# A nanobody against an ABM domain-containing protein: substitutions across the modelled interface

## The starting design and how it sits

The target was an ABM domain-containing protein from the Bacteroidota/Chlorobiota group, and the binder was a nanobody of 112 residues. Both chains are numbered sequentially from their first residue, so antibody numbering schemes do not apply.

Target sequence: MSIEYIRFKIGEEHQFNFVQAIREACKIIAAYPECLNYEIIQCEEDTTLFVWRIAWTSTDAHLNGFRKDKIFEPFYQLMQPFISFIQEMNHYNKIV

Starting nanobody sequence: EVQLVESGGGLVQAGGSLRLSCVASGIGANVNEMAWYRQPPGNERDWVATILDDDTYYADSVKGRFTVSRDNAKNTLYLQMNSLEPEDTATYYCWDLKHLIWGQGTLVTVSS

Here is the predicted structure of the unmutated complex.
């Protein structure tokens, strides 16, 4: 199991559209068999910061499965306005 | 550290063409996961096109007119812009999705 963490910095003027896009994008990844679960969370101390956590069966299932599947294009079109606001995007292994 | 330098901007008449370049340099530099953005005067940056390995994606406003490509041997990303319109006037930036960095931008002015 691989945990993808994507940290965004989203100015207040973009947050409504960001949340709407994330909701639609989540419907796409939830339909993909290798996506195990997801959540999107907002920082309490700085409301411009968000983390999107996506659990994949593996990093390979994300990068060589989902990203290569035909459903990736509509997902990317939803998210492309916000890609340049990414502060961090990595895959993590659970240690404890 | 990876750096991105855009070039090829300038003044062009409506209906004309330009090719922009973005050279990636530094340790770990490559052009595998890259995008073009543009910032019209007085406006926010807008997405133009993305290349992820062999796959390309375009904003609706440029589809059919702009083509993104690259030369891996030169670590260079290209944007071929055809059938230019005054609404394409902007500073164009390349963005490295892996290293999360911007280039300095190159100005394109399309006159009517």
């Amino acid at each position: 199991m691989s945990i993808e963490y994507i940290r965004f910095k989203i100015g207040e003027e973009h947050q409504f559209n960001f949340v709407q896009a994330i909701r639609e994008a989540c419907k796409i990844i939830a339909a993909y068999p290798e996506c195990l679960n997801y959540e999107i969370i907002q920082c309490e101390e700085d409301t411009t910061l968000f983390v999107w956590r996506i659990a994949w069966t593996s990093t390979d299932a994300h990068l060589n499965g989902f990203r290569k599947d035909k459903i990736f294009e509509p997902f990317y079109q939803l998210m492309q306005p916000f890609i340049s606001f990414i502060q961090e995007m990595n895959h993590y292994n659970k240690i404890v | 550290e990876v750096q991105l330098v855009e070039s090829g901007g300038g003044l062009v008449q409506a209906g004309g063409s330009l090719r922009l370049s973005c050279v990636a340099s530094g340790i770990g530099a490559n052009v595998n996961e890259m995008a073009w953005y543009r910032q019209p005067p007085g406006n926010e940056r807008d997405w133009v096109a993305t290349i992820l390995d062999d796959d390309t994606y375009y904003a609706d406003s440029v589809k059919g007119r702009f083509t993104v490509s690259r030369d891996n041997a030169k670590n260079t990303l290209y944007l071929q812009m055809n059938s230019l319109e005054p609404e394409d006037t902007a500073t164009y930036y390349c963005w490295d999705l892996k290293h999360l960095i911007w280039g300095q931008g190159t100005l394109v002015t399309v006159s009517s």

All structures here were modelled, and every effect on binding was computed from those models rather than measured. Whether any of these designs binds in reality is unknown.

In the starting model, the nanobody lay across a helical face of the target and reached an adjoining strand. CDR1 supplied Glu33, which formed a salt bridge with target Arg67. CDR2 covered the helix: Leu52 packed on target Phe72, Tyr57 on target Phe72, Glu73 and Tyr76, and Thr50 packed on and hydrogen-bonded to target Tyr76. Asp53 formed a salt bridge with target Lys68. In CDR3, Leu100 packed on target Ile86, Gln87 and Glu88, while Trp95 met target Ser84. Framework residues took part too: Tyr37 and Trp102 packed on target Ser84, Trp47 covered target Tyr76, Gln77 and Gln80, and Glu44 hydrogen-bonded to target His14.

Each candidate below carried one or two substitutions and was compared with the parent, the best design up to that point.

## The CDR2 loop, the helix and the tip of CDR3

The first candidate changed aspartate 53 to threonine in CDR2, and it underperformed the parent in silico. Asp53 had formed a salt bridge with target Lys68, whereas Thr53 made no lasting contact with the target. Threonine carries no charge, so the loss of attraction to the lysine may have contributed. The starting design remained the parent.

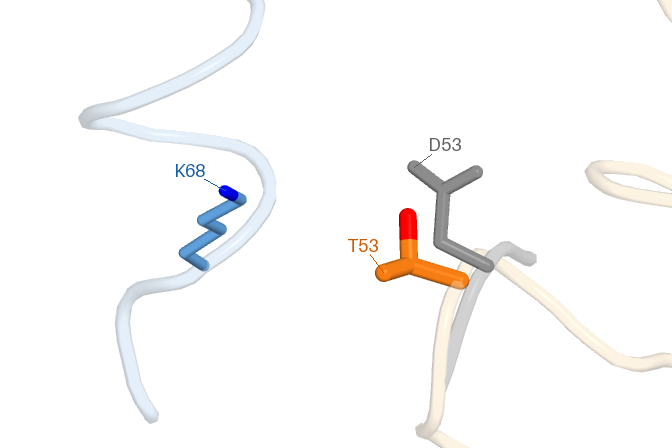
Close-up of aspartate 53 to threonine, with the old side chain in gray, the new one in orange and target Lys68 in blue. The close-ups each come from a single predicted structure, whose polar contacts are dashed; a bond that most other predictions lack is treated as absent in the text.

The next candidate replaced leucine 100 with glutamine in CDR3. This was computed to be strongly unfavorable. The leucine had packed on target Ile86, Gln87 and Glu88; the glutamine still lay against Ile86 and Gln87 but no longer against Glu88. A likely reason is that a polar side chain gains less than a greasy one from being buried against target Ile86. The parent was again unchanged.

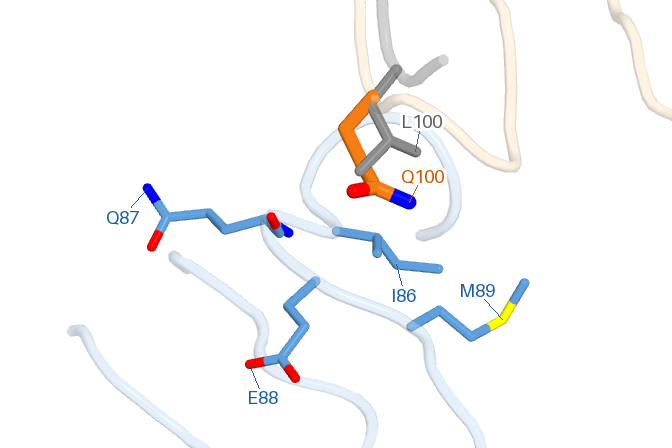
Close-up of leucine 100 to glutamine, with target Ile86, Gln87, Glu88 and Met89.

Tyrosine 57 to phenylalanine, in CDR2, was expected to help, and this candidate became the new parent. The substitution removes one hydroxyl group and keeps the aromatic ring. Phe57 packed on the same three target residues as Tyr57 had: Phe72, Glu73 and Tyr76. No hydrogen bond from the tyrosine side chain had been seen in the model, so the hydroxyl was probably being buried without a partner, at some cost.

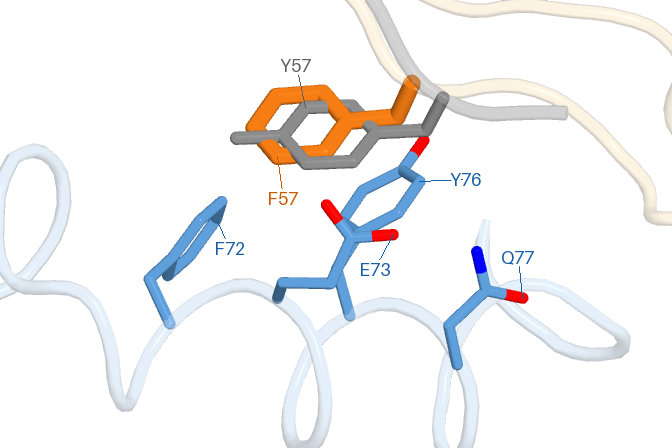
Close-up of tyrosine 57 to phenylalanine, with target Phe72, Glu73, Tyr76 and Gln77.

From this parent, aspartate 55 was changed to tyrosine, also in CDR2, and the candidate was predicted to bind less well. Asp55 had formed a salt bridge with target Lys68. Tyr55 instead packed on target Arg67 and Lys68 and hydrogen-bonded to the backbone of Lys68. It did not lack contacts, then, but these seemingly failed to make up for the lost pairing of opposite charges. The phenylalanine 57 design stayed the parent.

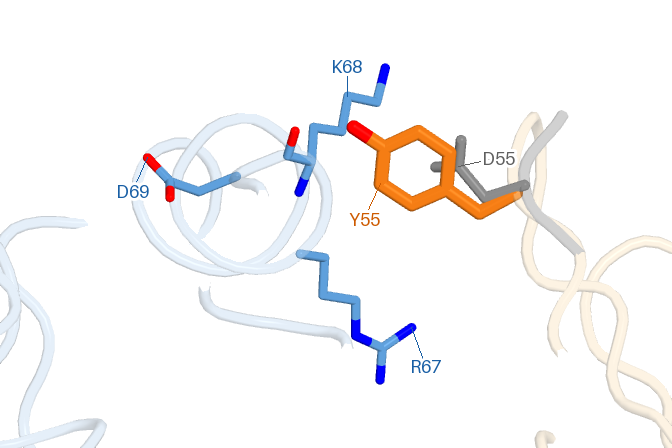
Close-up of aspartate 55 to tyrosine, with target Arg67, Lys68 and Asp69.

## CDR1 and the floor of CDR2

Two substitutions were then made together, glutamate 33 to glutamine in CDR1 and leucine 52 to serine in CDR2. The pair was computed to be highly unfavorable, and the parent was kept. In the parent, Glu33 held target Arg67 through a salt bridge and Leu52 packed on target Phe72. The model could not place the altered binder reliably, so the new side chains have no trustworthy contacts to describe. One substitution removed a charge and the other a greasy surface, and either loss could plausibly weaken the interface; their shares cannot be separated.

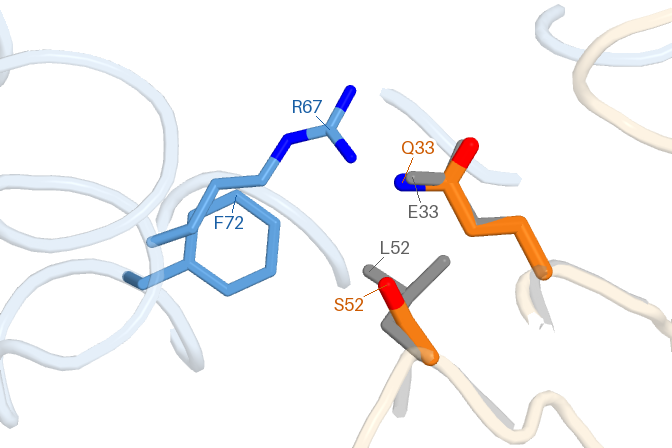
Close-up of leucine 52 to serine and glutamate 33 to glutamine, with the variant laid onto the earlier design's pose and target Arg67 and Phe72 shown.

Another double candidate combined threonine 50 to arginine with phenylalanine 57 back to tyrosine, both in CDR2. It fell far behind the parent in silico and was not carried forward. Thr50 had packed on and hydrogen-bonded to target Tyr76, next to the surface covered by Phe57. Again no dependable placement emerged. Restoring Tyr57 undid a change that had been predicted to help, but the drop was larger than that reversal alone would suggest, so the bulky, charged arginine probably added to it.

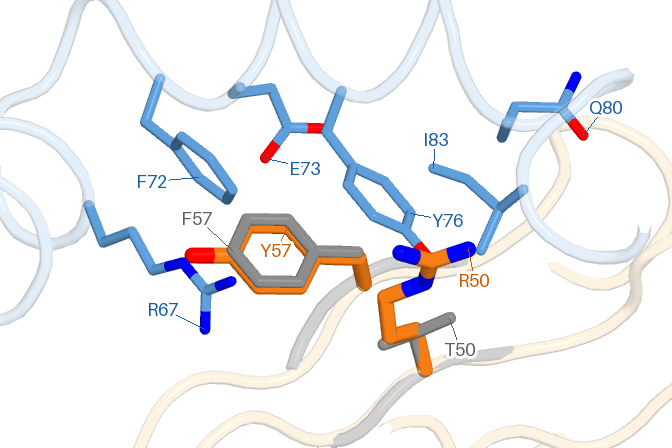
Close-up of threonine 50 to arginine and phenylalanine 57 to tyrosine, with the variant laid onto the earlier design's pose and target Arg67, Phe72, Glu73, Tyr76, Gln80 and Ile83 shown.

## CDR3 against the strand, and the aromatic patch on the helix

Leucine 100 to asparagine returned to the tip of CDR3 and was expected to hurt binding badly. The parent did not change. Leu100 still packed on target Ile86, Gln87 and Glu88, but with asparagine the model gave no pose worth trusting. Asparagine is both smaller and more polar than leucine, so it probably offers little to this partly greasy surface.

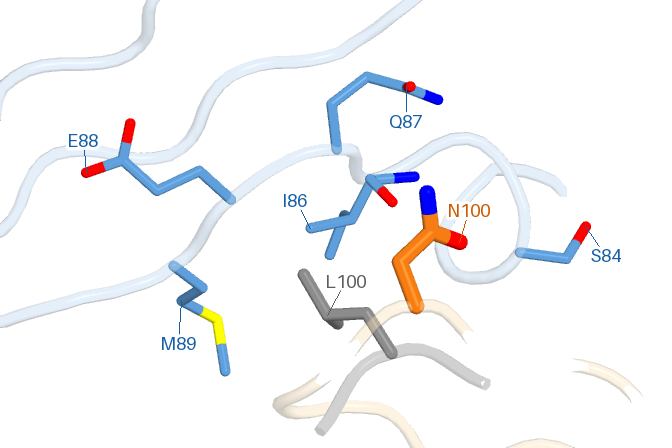
Close-up of leucine 100 to asparagine, with target Ser84, Ile86, Gln87, Glu88 and Met89.

Phenylalanine 57 to tryptophan tested a larger ring in CDR2. It underperformed by a wide margin in silico, leaving the parent in place. Trp57 kept its packing on target Phe72 and Glu73 but lost target Tyr76. Two neighboring contacts went as well: the salt bridge from Asp55 to target Lys68, and the hydrogen bond from the Tyr58 backbone to target Gln77. The simplest reading is that tryptophan was too large for the space phenylalanine had filled.

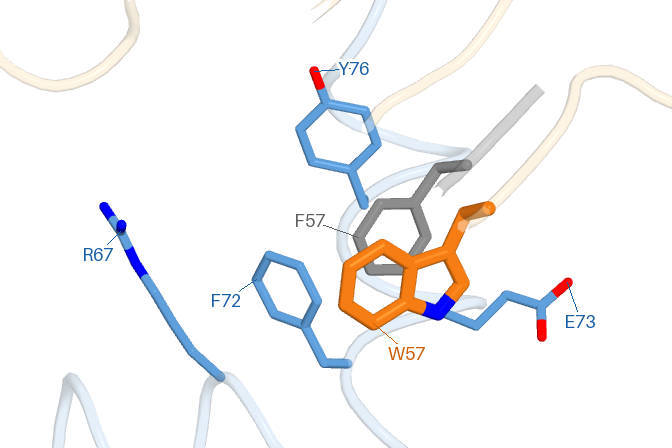
Close-up of phenylalanine 57 to tryptophan, with target Arg67, Phe72, Glu73 and Tyr76.

Tyrosine 58 to arginine, at the next position along, was computed to be neutral, and the parent was retained. Tyr58 had met target Gln77 through a hydrogen bond from its backbone, not its side chain. Arg58 came only marginally near that glutamine, and the salt bridge between Asp53 and target Lys68 also disappeared. The contacts do not explain why these losses carried no predicted penalty.

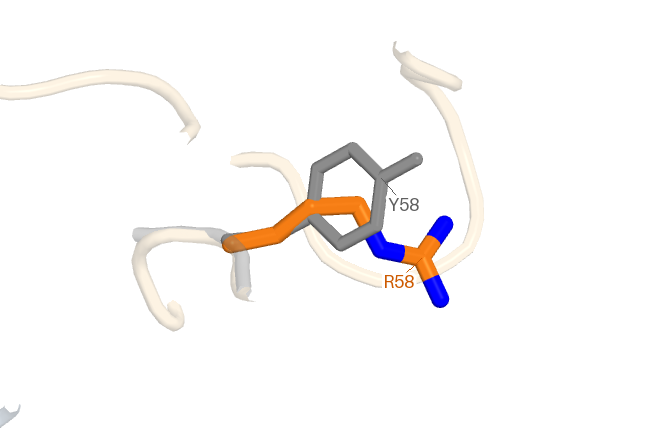
Close-up of tyrosine 58 to arginine, where no target residue is close enough to be drawn.

Leucine 52 to isoleucine exchanged one greasy side chain for another of equal size, yet it was predicted to be much worse. The parent stood. Ile52 still packed on target Phe72, but the whole binder shifted. Trp95 moved from target Ser84 to Ile83, Leu100 gained target Met89, Tyr37 lost target Ser84, and Asp55 lost its salt bridge with target Lys68. Isoleucine's different shape may have fitted less well, although the shift makes a local explanation uncertain.

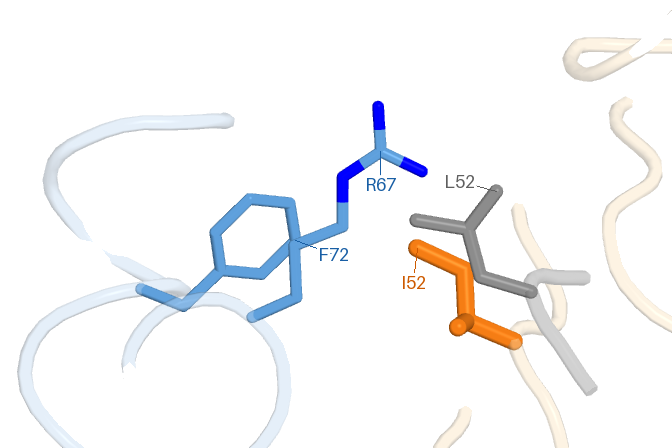
Close-up of leucine 52 to isoleucine, with target Arg67 and Phe72.

## The charged edge of CDR2 and the end of the strand

The following candidate paired aspartate 55 to histidine in CDR2 with lysine 98 to arginine in CDR3. Together they were computed to be favorable, and this design became the new parent. Asp55 gave up its salt bridge with target Lys68, but His55 packed on target Phe72 and Glu73, hydrogen-bonded to Glu73 and also to the backbone of Arg67. Lys98 had made no lasting contact, while Arg98 hydrogen-bonded to the backbone of target Met89. Elsewhere, Leu52 gained target Tyr76 and Leu97 gained Met89, while Glu44 lost target His14 and Trp47 lost Tyr76 and Gln77. The new polar contacts may have outweighed these losses, but the gain belongs to the pair and cannot be divided.

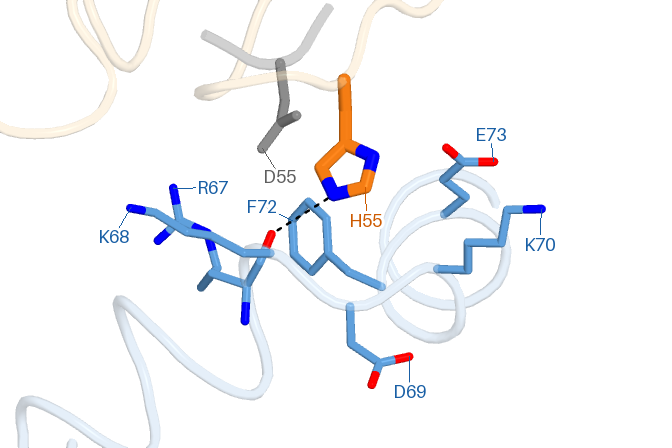
Close-up of aspartate 55 to histidine, with target Arg67, Lys68, Asp69, Lys70, Phe72 and Glu73.

Aspartate 53 to tyrosine was expected to hurt, and the parent was kept. In this parent Asp53 came only loosely near target Leu63 and Lys68, and Tyr53 made no steady contact at all. With so little contact on either side of the exchange, the model offers no clear reason for the decline.

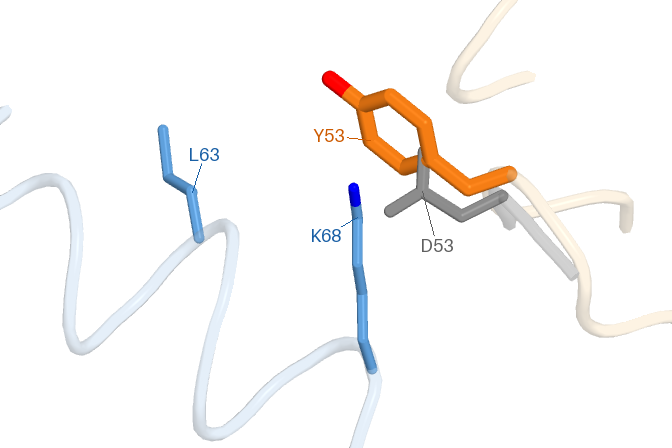
Close-up of aspartate 53 to tyrosine, with target Leu63 and Lys68.

Aspartate 54 to proline, one position along, outperformed the parent in silico and replaced it. Asp54 had not touched the target steadily, whereas Pro54 packed on target Lys68. The neighboring Asp53 also gained a hydrogen bond from its backbone to Lys68. Proline is rigid, so it may have helped hold the loop in a shape that suits this contact.

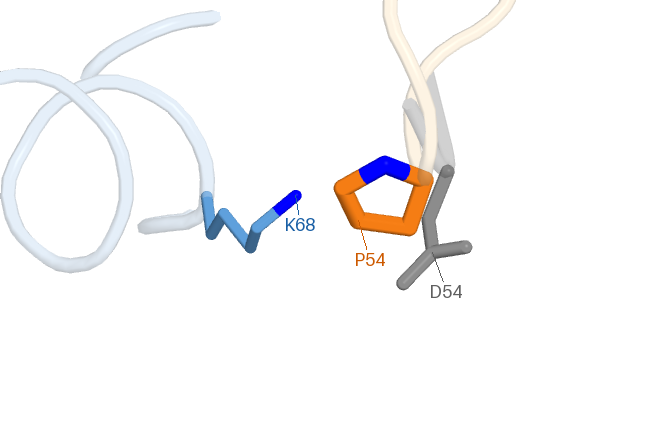
Close-up of aspartate 54 to proline, with target Lys68.

## CDR1 and CDR3 revisited

Glutamate 33 to lysine in CDR1 was combined with aspartate 53 to glycine in CDR2. The combination was predicted to be far worse and was set aside in favor of the parent. Glu33 had paired with target Arg67, and the Asp53 backbone had hydrogen-bonded to target Lys68. No reliable pose was obtained. Lysine would bring a positive charge toward a positively charged arginine, so repulsion is a reasonable suspicion, but the contribution of Gly53 remains unknown.

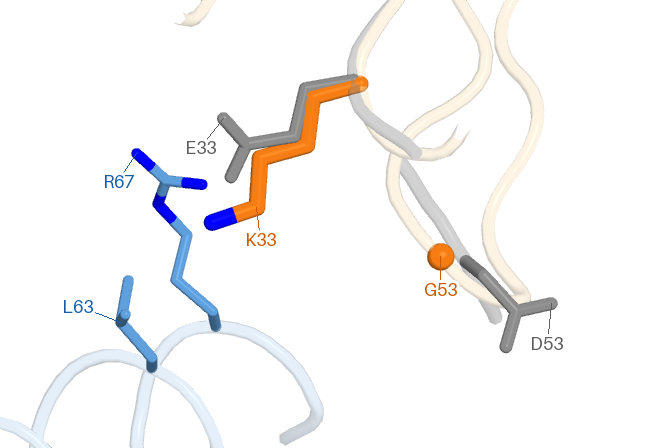
Close-up of glutamate 33 to lysine and aspartate 53 to glycine, with the variant laid onto the earlier design's pose and target Leu63 and Arg67 shown.

Histidine 55 to glutamine was joined with leucine 100 to lysine in CDR3. This candidate was computed to be very unfavorable, and the parent held. His55 had packed on target Phe72 and Glu73 and hydrogen-bonded to Glu73 and to the backbones of Arg67 and Asp69; Leu100 had covered target Ile86, Gln87 and Glu88. Neither replacement could be placed with confidence. Losing the greasy leucine is a plausible cause, but this double change cannot show how much each substitution mattered.

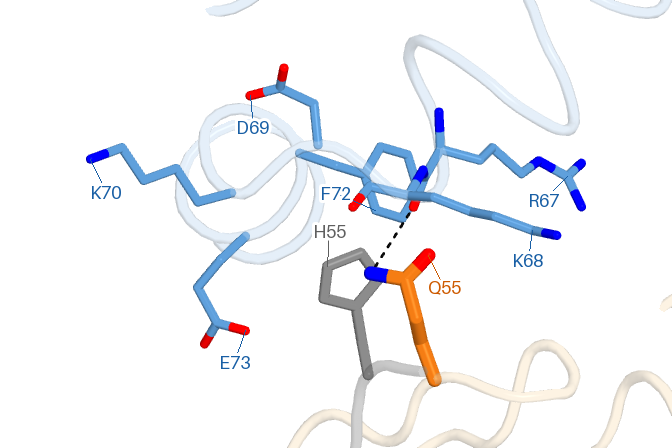
Close-up of histidine 55 to glutamine, with target Arg67, Lys68, Asp69, Lys70, Phe72 and Glu73.

Glutamate 33 to aspartate kept the negative charge on a shorter side chain. It performed on a par with the parent in silico, which therefore stayed in place. Asp33 retained the salt bridge with target Arg67, and Leu97 gained packing on target Ile83. Keeping the charge probably explains why so little changed.

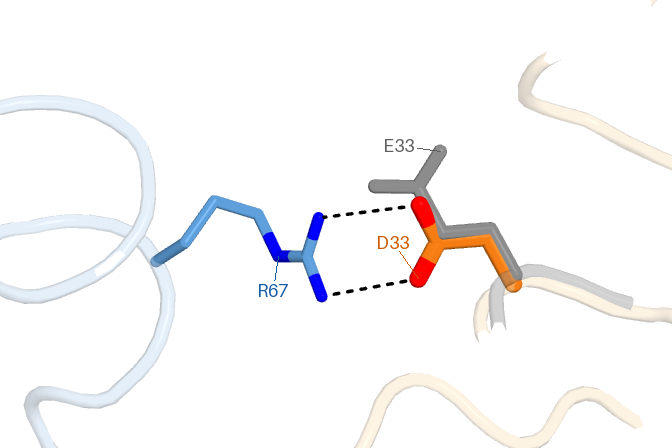
Close-up of glutamate 33 to aspartate, with target Arg67.

Leucine 100 to lysine was then tried alone, and it too was expected to hurt severely. The parent was not replaced. Lys100 still packed on target Ile86 and Gln87 but lost Glu88, while Tyr37 and Trp102 both lost target Ser84. His55 gained packing on target Lys68, evidently without compensating. A charged side chain is probably costly to bury here. Since this substitution was so damaging alone, it could account for much of the earlier double candidate's decline, leaving the effect of glutamine 55 unresolved.

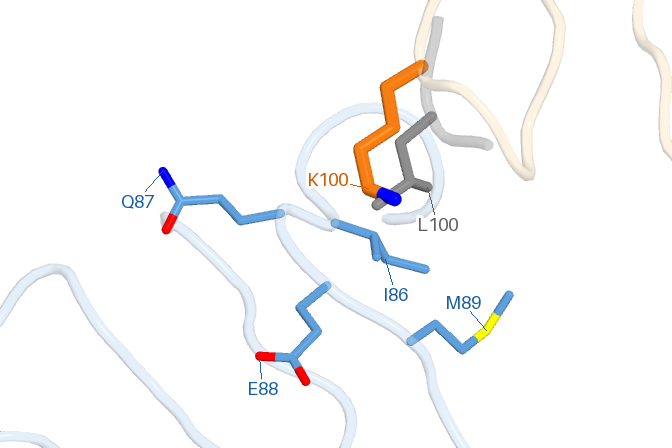
Close-up of leucine 100 to lysine, with target Ile86, Gln87, Glu88 and Met89.

## The final interface

The best design overall was the parent that carried phenylalanine 57, histidine 55, arginine 98 and proline 54. It was predicted to be far better than the starting design, and its modelled interface was confident.

Final nanobody sequence: EVQLVESGGGLVQAGGSLRLSCVASGIGANVNEMAWYRQPPGNERDWVATILDPHTFYADSVKGRFTVSRDNAKNTLYLQMNSLEPEDTATYYCWDLRHLIWGQGTLVTVSS

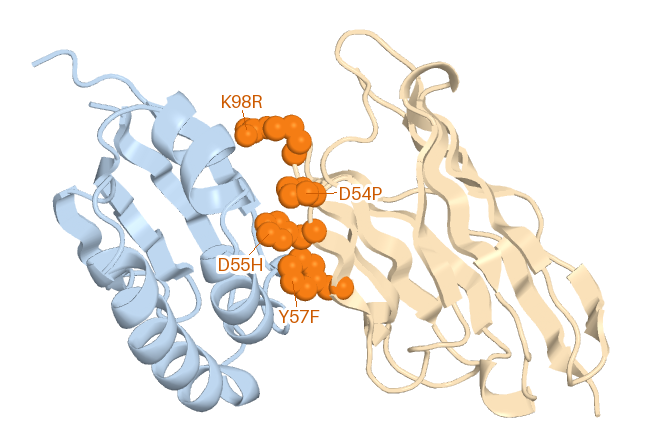
The whole final complex, with the target in pale blue, the binder in pale orange and the side chains that differ from the start as orange spheres.

## What this target wants from a binder

The predictions favor a greasy, well-fitted center flanked by matched polar contacts. Over target Phe72, Glu73 and Tyr76, binder position 57 favored phenylalanine: tyrosine was modelled as weaker and tryptophan as much weaker. Position 52 favored leucine against target Phe72, since even isoleucine was predicted to be costly. At position 100, facing target Ile86, Gln87 and Glu88, leucine was strongly preferred, and glutamine, asparagine and lysine were all poor choices. This is the clearest lesson of the series.

Opposite target Arg67, position 33 favored a negative charge, with glutamate and aspartate about equal. Glutamine and lysine appeared there only in poor double candidates, so their individual costs are unproven. Small threonine at position 50 is worth keeping beside target Tyr76; arginine there looked risky, though it too was tested only in a pair.

Along the edge near target Lys68, proline at position 54 was favored. At position 53, aspartate was preferred to threonine and tyrosine, although its contacts varied and do not fully explain why. Histidine 55 and arginine 98 were favorable together, through contacts with target Glu73 and with the backbones of Arg67 and Met89, but their separate merits remain open. Position 58 tolerated arginine without a predicted gain. Overall, the predictions advise against putting polar or charged side chains on the greasy patches, overfilling the space above the helix, or giving up the negative charge that faces target Arg67.